Scientist: What surface does this antibody Fv cover on its target, an Spx/MgsR family RNA polymerase-binding regulatory protein from Carnobacteriaceae?

Target: MEVYTHLTCSTAKRALKWLDSQGYTYHTHNIKEETPDRAFFEYVLKEKGMPVKKVLNTSGEKYKALGLKDKLDTLSIDEVIDLLVSDGMLIKRPVIIEGALFSFGAKEVTLEEAWGK

Starting heavy and light chains: VH: QVQLVQSGAEVKKPGASVKVSCKASGYRLTRYPIHWVRQAPGQGLEWMGTIEIAEDYANYAQKFQGRVSMTRDTSTSTVYMELSSLRYEDTAVYYCARIDYYFDTSSSKVRTSEEDYWGQGTLVTVSS VL: QSVLTQPASVSGSPGQSITISCTGTSSNIGRRNYVSWYQQHPGKAPKLMIYEVSKRPSGVSSRFSGSKSGNTASLTISGLQAEDEADYYCFSRGFYGLMVFGGGTKLTVL

This is the structural model for those sequences.
């Protein structure tokens, strides 16, 4: 299980504590330094057809600074993937990946639905 | 044993909405997507859309954009398909189906499951 | 929205081989390997016969085979039997979570 997150964020710490409570073993990545690879975003966006707004950190300062709310409909999927892999602060966090399964975000209902035993 | 059990037949007037339920058992609902497929009398199969349960989003065929909504209730292991602004041509049998696919990280390829599961179908009749 | 083209009907005699074609585009057939074939008898839900172009599910007879050339997928049924009389649909998994059925082919066993 691979977890990509902002390691000092309280929301991230709560998500990791939830994973620990379920008995998961995982590796953490600092999303500021390392994003999920391009192939993962191609799977999520091109194969599964996940809406880009569910992958993007739409409440984040980087999202707002780039004006993505007004531009998003004009970007190709490849351009969105370019943004996501270039700046981990644009990604909705944490990203949790194990095999074919994945989730975005720290809400307990999200974690329970994706990773609940 | 995996089962998909749908709600019963419905008769609706033009302009109304219909909401068909599909209850899953024998597996964890959040692990697999659910497809909705319809078949008008004497016609072929028509894919309406797919709901990705854990990620909580749906993709719809362009024909149904703006009239269809697919939702889920994980606490009851149930998915719903709602079709609004009904027309006579919406008279059909509506199926929910588990037609699985996944990303194989070892081959970097999307793969399909060899096993499908289909609900029994729900007849929706649109009549004045 | 793309539609997969199938012949409306095909027929054959018991023991013969028949082939059902399914023509799409490079984006849903030619460059993809996610073509499935479904058999449907009257009043029943569809049954998966072929997946990933040419793979057979467990319990499906080896008389059923699938192939692809260019933008056309094919289902071949050898040793045709009376119970093979049904409707047959191709199904393609495209990009962006979009999927499509073919128009269907009625197979008659004479």
């Amino acid at each position: 299980m691979e977890v990509y997150t902002h390691l000092t964020c309280s929301t991230a710490k709560r998500a990791l504590k939830w994973l620990d409570s379920q008995g998961y073993t995982y590796h953490t990545h600092n999303i500021k330094e390392e994003t999920p690879d391009r192939a993962f975003f191609e799977y999520v966006l091109k194969e599964k057809g996940m809406p880009v707004k569910k992958v993007l950190n739409t409440s984040g300062e980087k999202y707002k600074a780039l004006g993505l709310k007004d531009k998003l409909d004009t970007l190709s999927i490849d351009e969105v993937i370019d943004l996501l892999v270039s700046d981990g602060m644009l990604i909705k966090r944490p990203v949790i990946i194990e095999g074919a399964l994945f989730s975005f975000g720290a809400k307990e209902v999200t974690l329970e639905e994706a990773w609940g035993k | 044993q995996v089962q998909l059990v749908q709600s019963g037949a419905e008769v609706k007037k033009p302009g109304a909405s219909v909401k068909v339920s599909c209850k899953a058992s024998g597996y964890r609902l959040t692990r697999y997507p659910i497809h909705w497929v319809r078949q008008a009398p004497g016609q072929g199969l028509e894919w309406m859309g797919t709901i990705e349960i854990a990620e909580d989003y749906a993709n719809y065929a362009q024909k149904f954009q703006g009239r269809v909504s697919m939702t889920r209730d994980t606490s009851t292991s149930t998915v719903y398909m709602e079709l609004s602004s009904l027309r006579y041509e919406d008279t059909a049998v509506y199926y929910c189906a588990r037609i699985d696919y996944y990303f194989d990280t070892s081959s970097s390829k999307v793969r399909t499951s060899e096993e499908d599961y289909w609900g029994q179908g729900t007849l929706v009749t649109v009549s004045s | 929205q793309s539609v997969l083209t199938q012949p409306a009907s095909v027929s054959g005699s018991p023991g013969q081989s028949i082939t059902i074609s399914c023509t799409g585009t490079s984006s849903n057939i030619g460059r993809r390997n996610y073509v499935s074939w479904y058999q449907q008898h009257p009043g029943k839900a569809p049954k998966l016969m072929i997946y990933e172009v040419s793979k057979r599910p467990s319990g499906v007879s080896s008389r059923f085979s699938g192939s692809k050339s260019g933008n056309t997928a094919s289902l071949t049924i050898s040793g045709l039997q009376a119970e093979d009389e049904a409707d047959y649909y191709c199904f393609s998994r495209g990009f962006y979570g979009l999927m499509v059925f073919g128009g269907g082919t009625k197979l008659t066993v004479l």

Colleague: It covers the helix carrying target Y43, K46, E47 and K48, the following G49–P51 loop, a patch around A100 and F102, and the C-terminal stretch from E112 to K117. Numbering is sequential along each chain, and residues without a chain label are the target's. The structures are computed, and every verdict comes from a prediction of the interface, with no affinity measured.

Scientist: Taking the start as our working design, what does heavy-chain Y57V do?

Colleague: The mutant is predicted to bind more weakly, so it is dropped. In CDR-H2, the tyrosine lies against K48, G49, M50, P51 and K54 and hydrogen-bonds to the K48 backbone. Valine only grazes that loop, probably because it is too short, and it has no hydroxyl to offer.

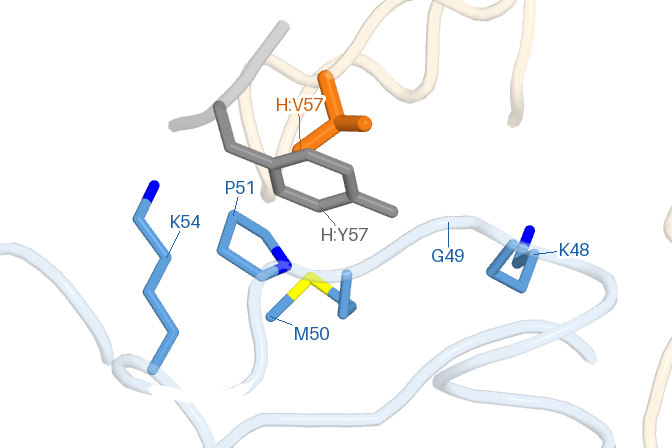
Heavy-chain Y57V beside target K48, G49, M50, P51 and K54, with the old side chain gray, the new one orange and target residues blue. Each close-up shows one of several predicted models, with close polar atoms joined by dashes; the description keeps to bonds found in a majority of the models.

Scientist: What about heavy-chain R28E, in CDR-H1?

Colleague: That is a large predicted loss, and we keep the arginine. It hydrogen-bonds to the backbone of E112, G116 and K117, whereas the mutant has no reliable modelled pose. Glutamate cannot donate those bonds, and the acidic end of the target may repel it.

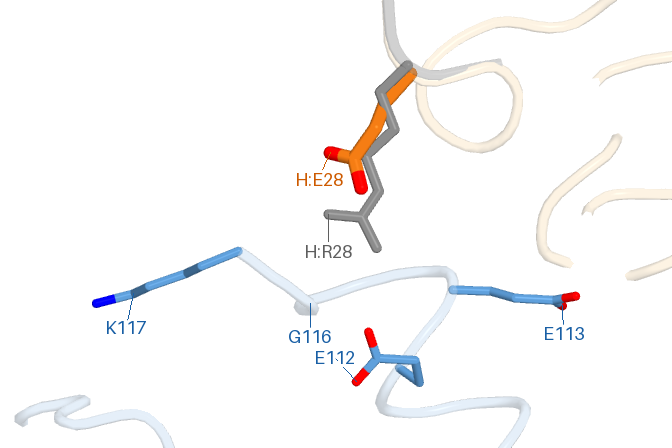
Heavy-chain R28E laid onto the working design's pose, near target E112, E113, G116 and K117.

Scientist: And heavy-chain R28S together with light-chain Y96F?

Colleague: The pair ranks far lower and is discarded. Serine lacks the arginine's reach, while phenylalanine removes the hydroxyl from a CDR-L3 tyrosine that rests on K46 and I77. The mutant cannot be placed with confidence, so its contacts are unknown, and neither mutation can be blamed alone.

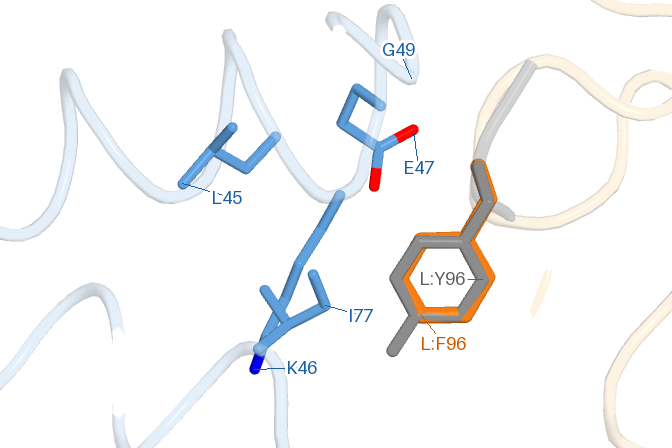
Light-chain Y96F laid onto the working design's pose, near target L45, K46, E47, G49 and I77.

Scientist: How does heavy-chain Y57W fare with light-chain G97L?

Colleague: The modelled interface deteriorates, so neither is kept. Tryptophan still covers G49, M50 and P51, but it loses K48 and K54, and its hydrogen bond goes to the G49 backbone instead. In CDR-L3, leucine leans on E47, K48 and G49, giving up the glycine's backbone bond with E47. Either swap could be the cost, and new heavy-chain contacts with E2, G99 and A100 do not compensate.

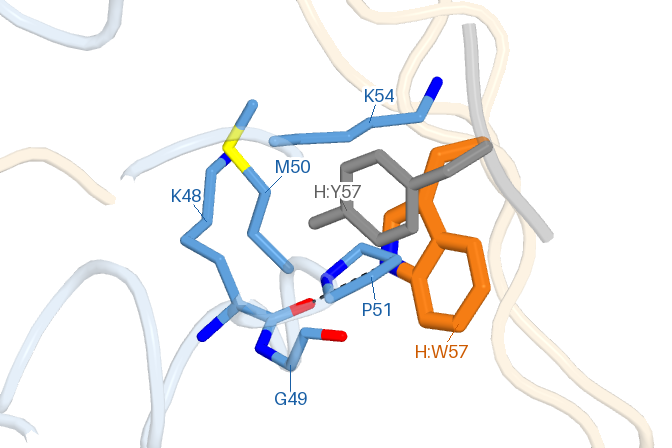
Heavy-chain Y57W beside target K48, G49, M50, P51 and K54.

Scientist: What happens with light-chain R93K?

Colleague: Predicted binding is about the same, and the working design stands. The CDR-L3 arginine hardly reaches E47, while lysine forms a salt bridge with it and a hydrogen bond to its backbone. Those contacts look favorable, so they do not explain the flat result.

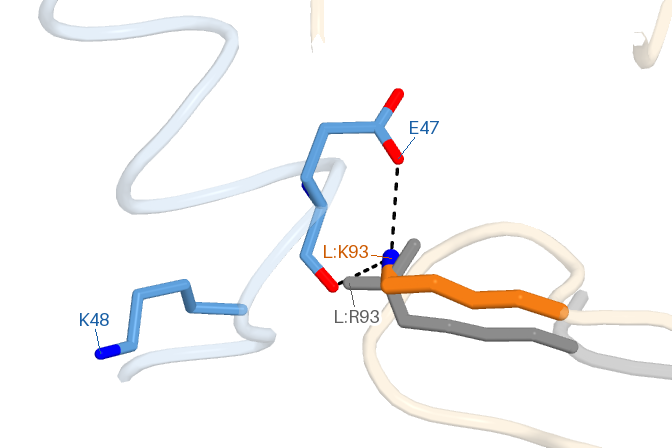
Light-chain R93K near target E47 and K48.

Scientist: Suppose we combine heavy-chain T30R and heavy-chain N59Y?

Colleague: Together they are expected to hurt, and both are left out. In CDR-H1, arginine keeps the threonine's hold on E113 and adds a bond to the G116 backbone. In CDR-H2, tyrosine replaces the asparagine's hydrogen bond to the K48 backbone with packing. Meanwhile, heavy-chain R28 loses its bond to E112, and heavy-chain Y57 stops packing against K48. The larger side chains may be displacing their neighbors.

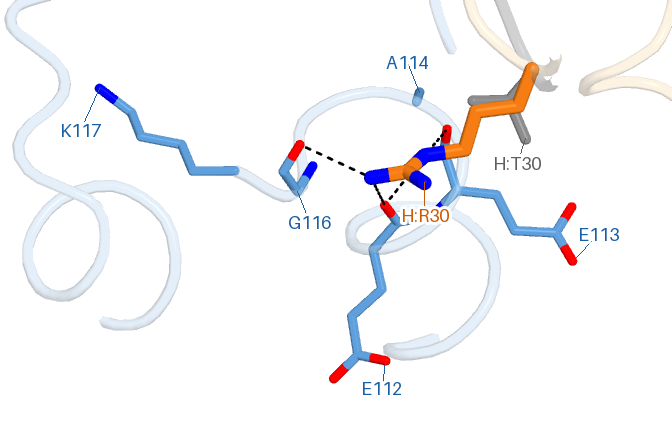
Heavy-chain T30R near target E112, E113, A114, G116 and K117.

Scientist: What comes of heavy-chain E55Y with light-chain G94D?

Colleague: This mutant is predicted to bind more tightly and becomes the working design. The CDR-H2 tyrosine keeps the glutamate's packing on M50 and F102, adds a hydrogen bond to the F102 backbone, and bonds to K54 through its own backbone. The CDR-L3 aspartate only brushes E47, where glycine had no lasting contact. Elsewhere, contacts form with I97, G99 and A100, while some with K46, E113 and K117 go. Removing a charge from a hydrophobic patch plausibly helps, but the two mutations cannot be separated.

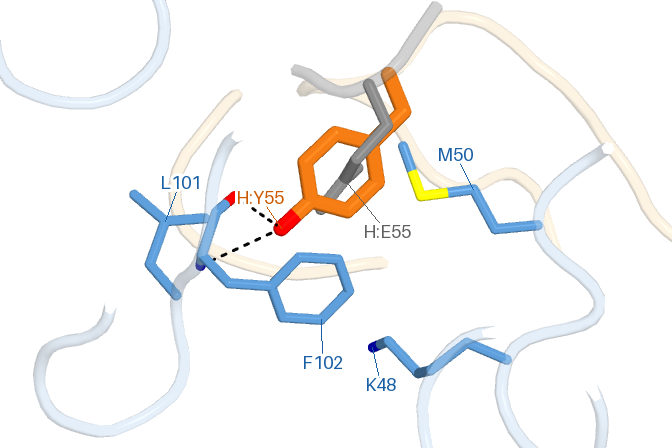
Heavy-chain E55Y near target K48, M50, L101 and F102.

Scientist: With those in place, what does heavy-chain S108A do?

Colleague: The ranking holds roughly level, so serine stays. Its hydrogen bond from CDR-H3 to D37 becomes simple packing with alanine, and heavy-chain R31 gains a bond to the A114 backbone. The serine's bond seems dispensable, or its loss is offset.

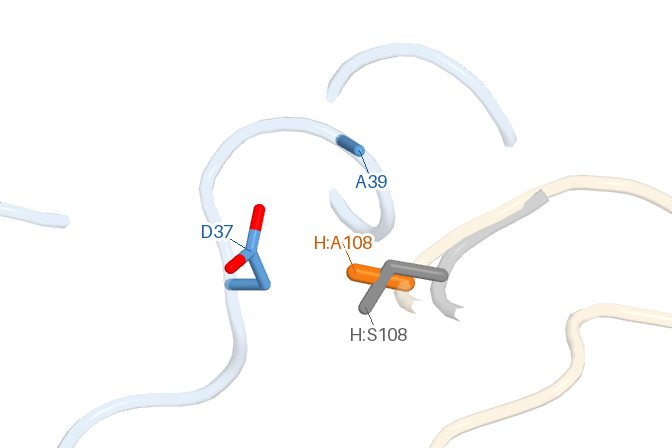
Heavy-chain S108A near target D37 and A39.

Scientist: And heavy-chain R28H?

Colleague: It makes no clear difference to the prediction and is not adopted. Histidine gives up the arginine's bonds to the E112 and G116 backbone and only skims G116. However, heavy-chain R31 gains a bond to A114, and heavy-chain Y55 meets L101. Arginine is therefore not essential here. Histidine may be milder than the earlier replacements, or this working design may be more forgiving.

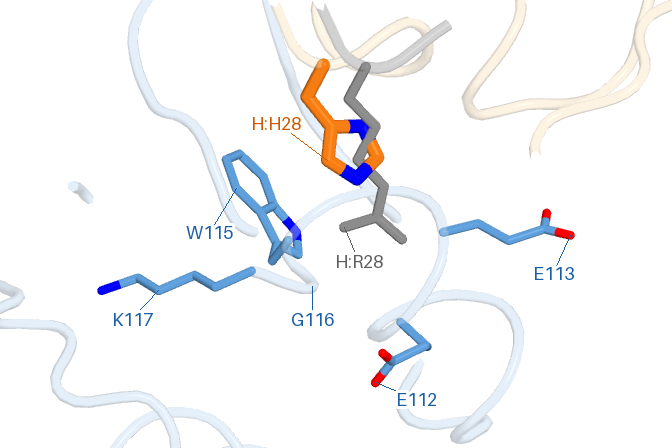
Heavy-chain R28H near target E112, E113, W115, G116 and K117.

Scientist: Where does heavy-chain Y55Q leave us?

Colleague: With a predicted gain, which we carry forward. Glutamine packs less against F102 than tyrosine does, but retains the M50 contact and the hydrogen bonds with K54 and the F102 backbone. In CDR-H1, heavy-chain T30 settles back onto E113, and heavy-chain R31 bonds to Y24 and the A114 backbone. A neutral hydrogen-bond donor appears to suit this spot, and the slimmer one may let the neighboring loop sit better.

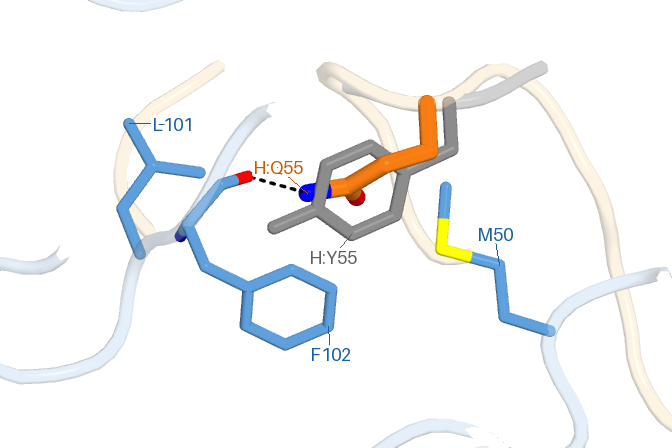
Heavy-chain Y55Q near target M50, L101 and F102.

Scientist: What is the effect of heavy-chain R31P?

Colleague: It ranks lower, and the arginine remains. That side chain bonds to Y24 and the backbone of A114, W115 and G116, whereas proline just rests on L101. Heavy-chain T30 also loses its bond to E113, and heavy-chain A54 leaves A114. Heavy-chain R28 picks up backbone bonds, apparently too little to replace the lost donor. Proline may also constrain the loop.

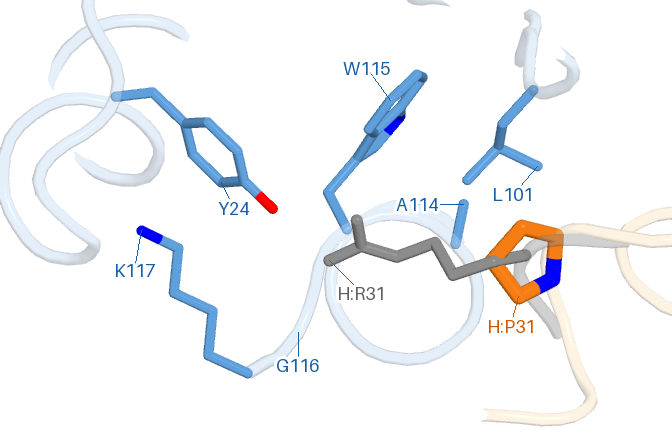
Heavy-chain R31P near target Y24, L101, A114, W115, G116 and K117.

Scientist: How about light-chain G97S?

Colleague: Weaker binding is predicted, so we keep glycine. It now makes only glancing contact with K46 and E47, while serine forms a backbone bond with K46 and light-chain Y96 regains I77. Yet heavy-chain R31 loses Y24, and heavy-chain A54 loses A114. Perhaps a side chain here shifts the whole Fv, since the local contacts alone do not explain the loss.

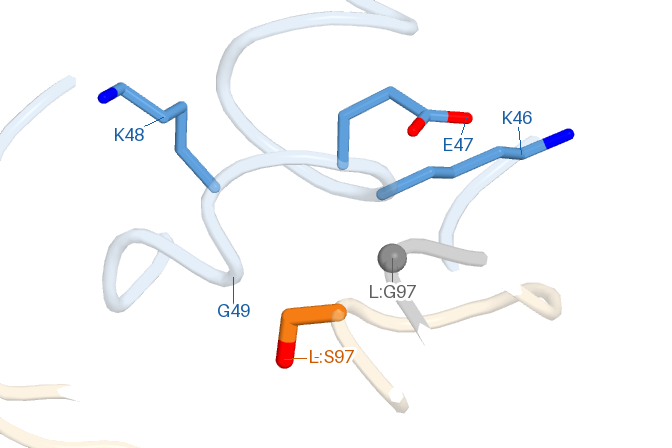
Light-chain G97S near target K46, E47, K48 and G49.

Scientist: What do heavy-chain A54L and light-chain R93N do together?

Colleague: The modelled interface is about as good as before, and neither is retained. Leucine extends the CDR-H2 alanine's packing from A114 to E113. Asparagine loses the salt bridge and backbone bond that the arginine makes with E47 in this working design. Contacts with L101 and K46 appear, while others with Y24 and A100 vanish, so the effects may cancel.

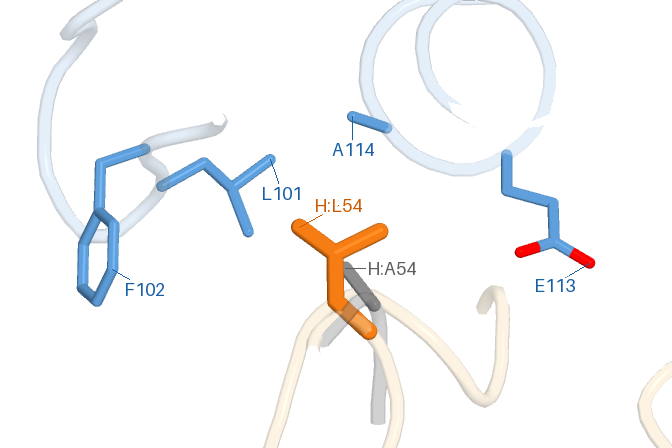
Heavy-chain A54L near target L101, F102, E113 and A114.

Scientist: And heavy-chain T112D, in CDR-H3?

Colleague: This is expected to help, and it joins the working design. Neither threonine nor aspartate touches the target consistently. Elsewhere, heavy-chain R28 bonds to the E113 backbone, and light-chain F95 replaces light-chain R93 in bonding to the E47 backbone. The effect could come through loop shape or charge, but the contacts leave it unexplained.

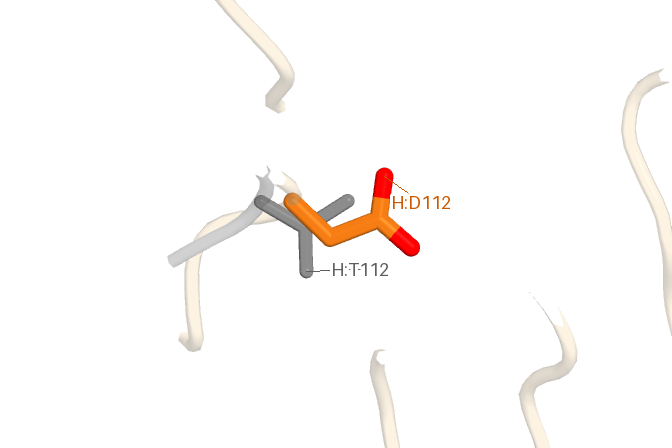
Heavy-chain T112D, with no target residue close enough to be drawn.

Scientist: Which design is best overall?

Colleague: The one we now hold, differing from the start by heavy-chain E55Q, heavy-chain T112D and light-chain G94D. It ranks far higher than the start, with a confidently predicted interface.

Final sequences: VH: QVQLVQSGAEVKKPGASVKVSCKASGYRLTRYPIHWVRQAPGQGLEWMGTIEIAQDYANYAQKFQGRVSMTRDTSTSTVYMELSSLRYEDTAVYYCARIDYYFDTSSSKVRDSEEDYWGQGTLVTVSS VL: QSVLTQPASVSGSPGQSITISCTGTSSNIGRRNYVSWYQQHPGKAPKLMIYEVSKRPSGVSSRFSGSKSGNTASLTISGLQAEDEADYYCFSRDFYGLMVFGGGTKLTVL

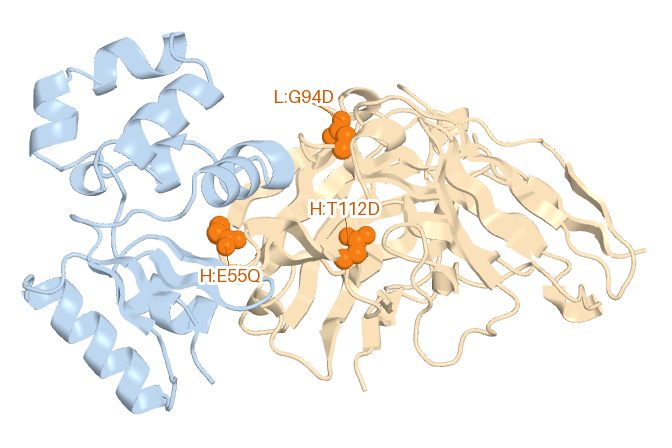
The final complex, with the target pale blue, the binder pale orange and side chains that differ from the start as orange spheres.

Scientist: So what does this target want from a binder?

Colleague: The predictions favor hydrogen-bond donors facing its C-terminal backbone, supplied by heavy-chain R28, T30 and R31, although histidine is tolerated at the first. They favor tyrosine at heavy-chain 57 across the K48–P51 loop, and a neutral, polar glutamine at heavy-chain 55 beside M50 and F102. Aspartate at heavy-chain 112 is favored too, apparently indirectly.

Around these, the model has heavy-chain Y101 and F103 covering Y43, and salt bridges pairing heavy-chain E52 with K48, heavy-chain R72 with E113, and light-chain R32 with E47. No mutant tests those residues.

The predictions argue against an acid at heavy-chain 28, proline at heavy-chain 31, a small side chain at heavy-chain 57, and replacing the glycine at light-chain 97. Added bulk or an extra bond is favored only with caution, since several mutants gain contacts without ranking higher.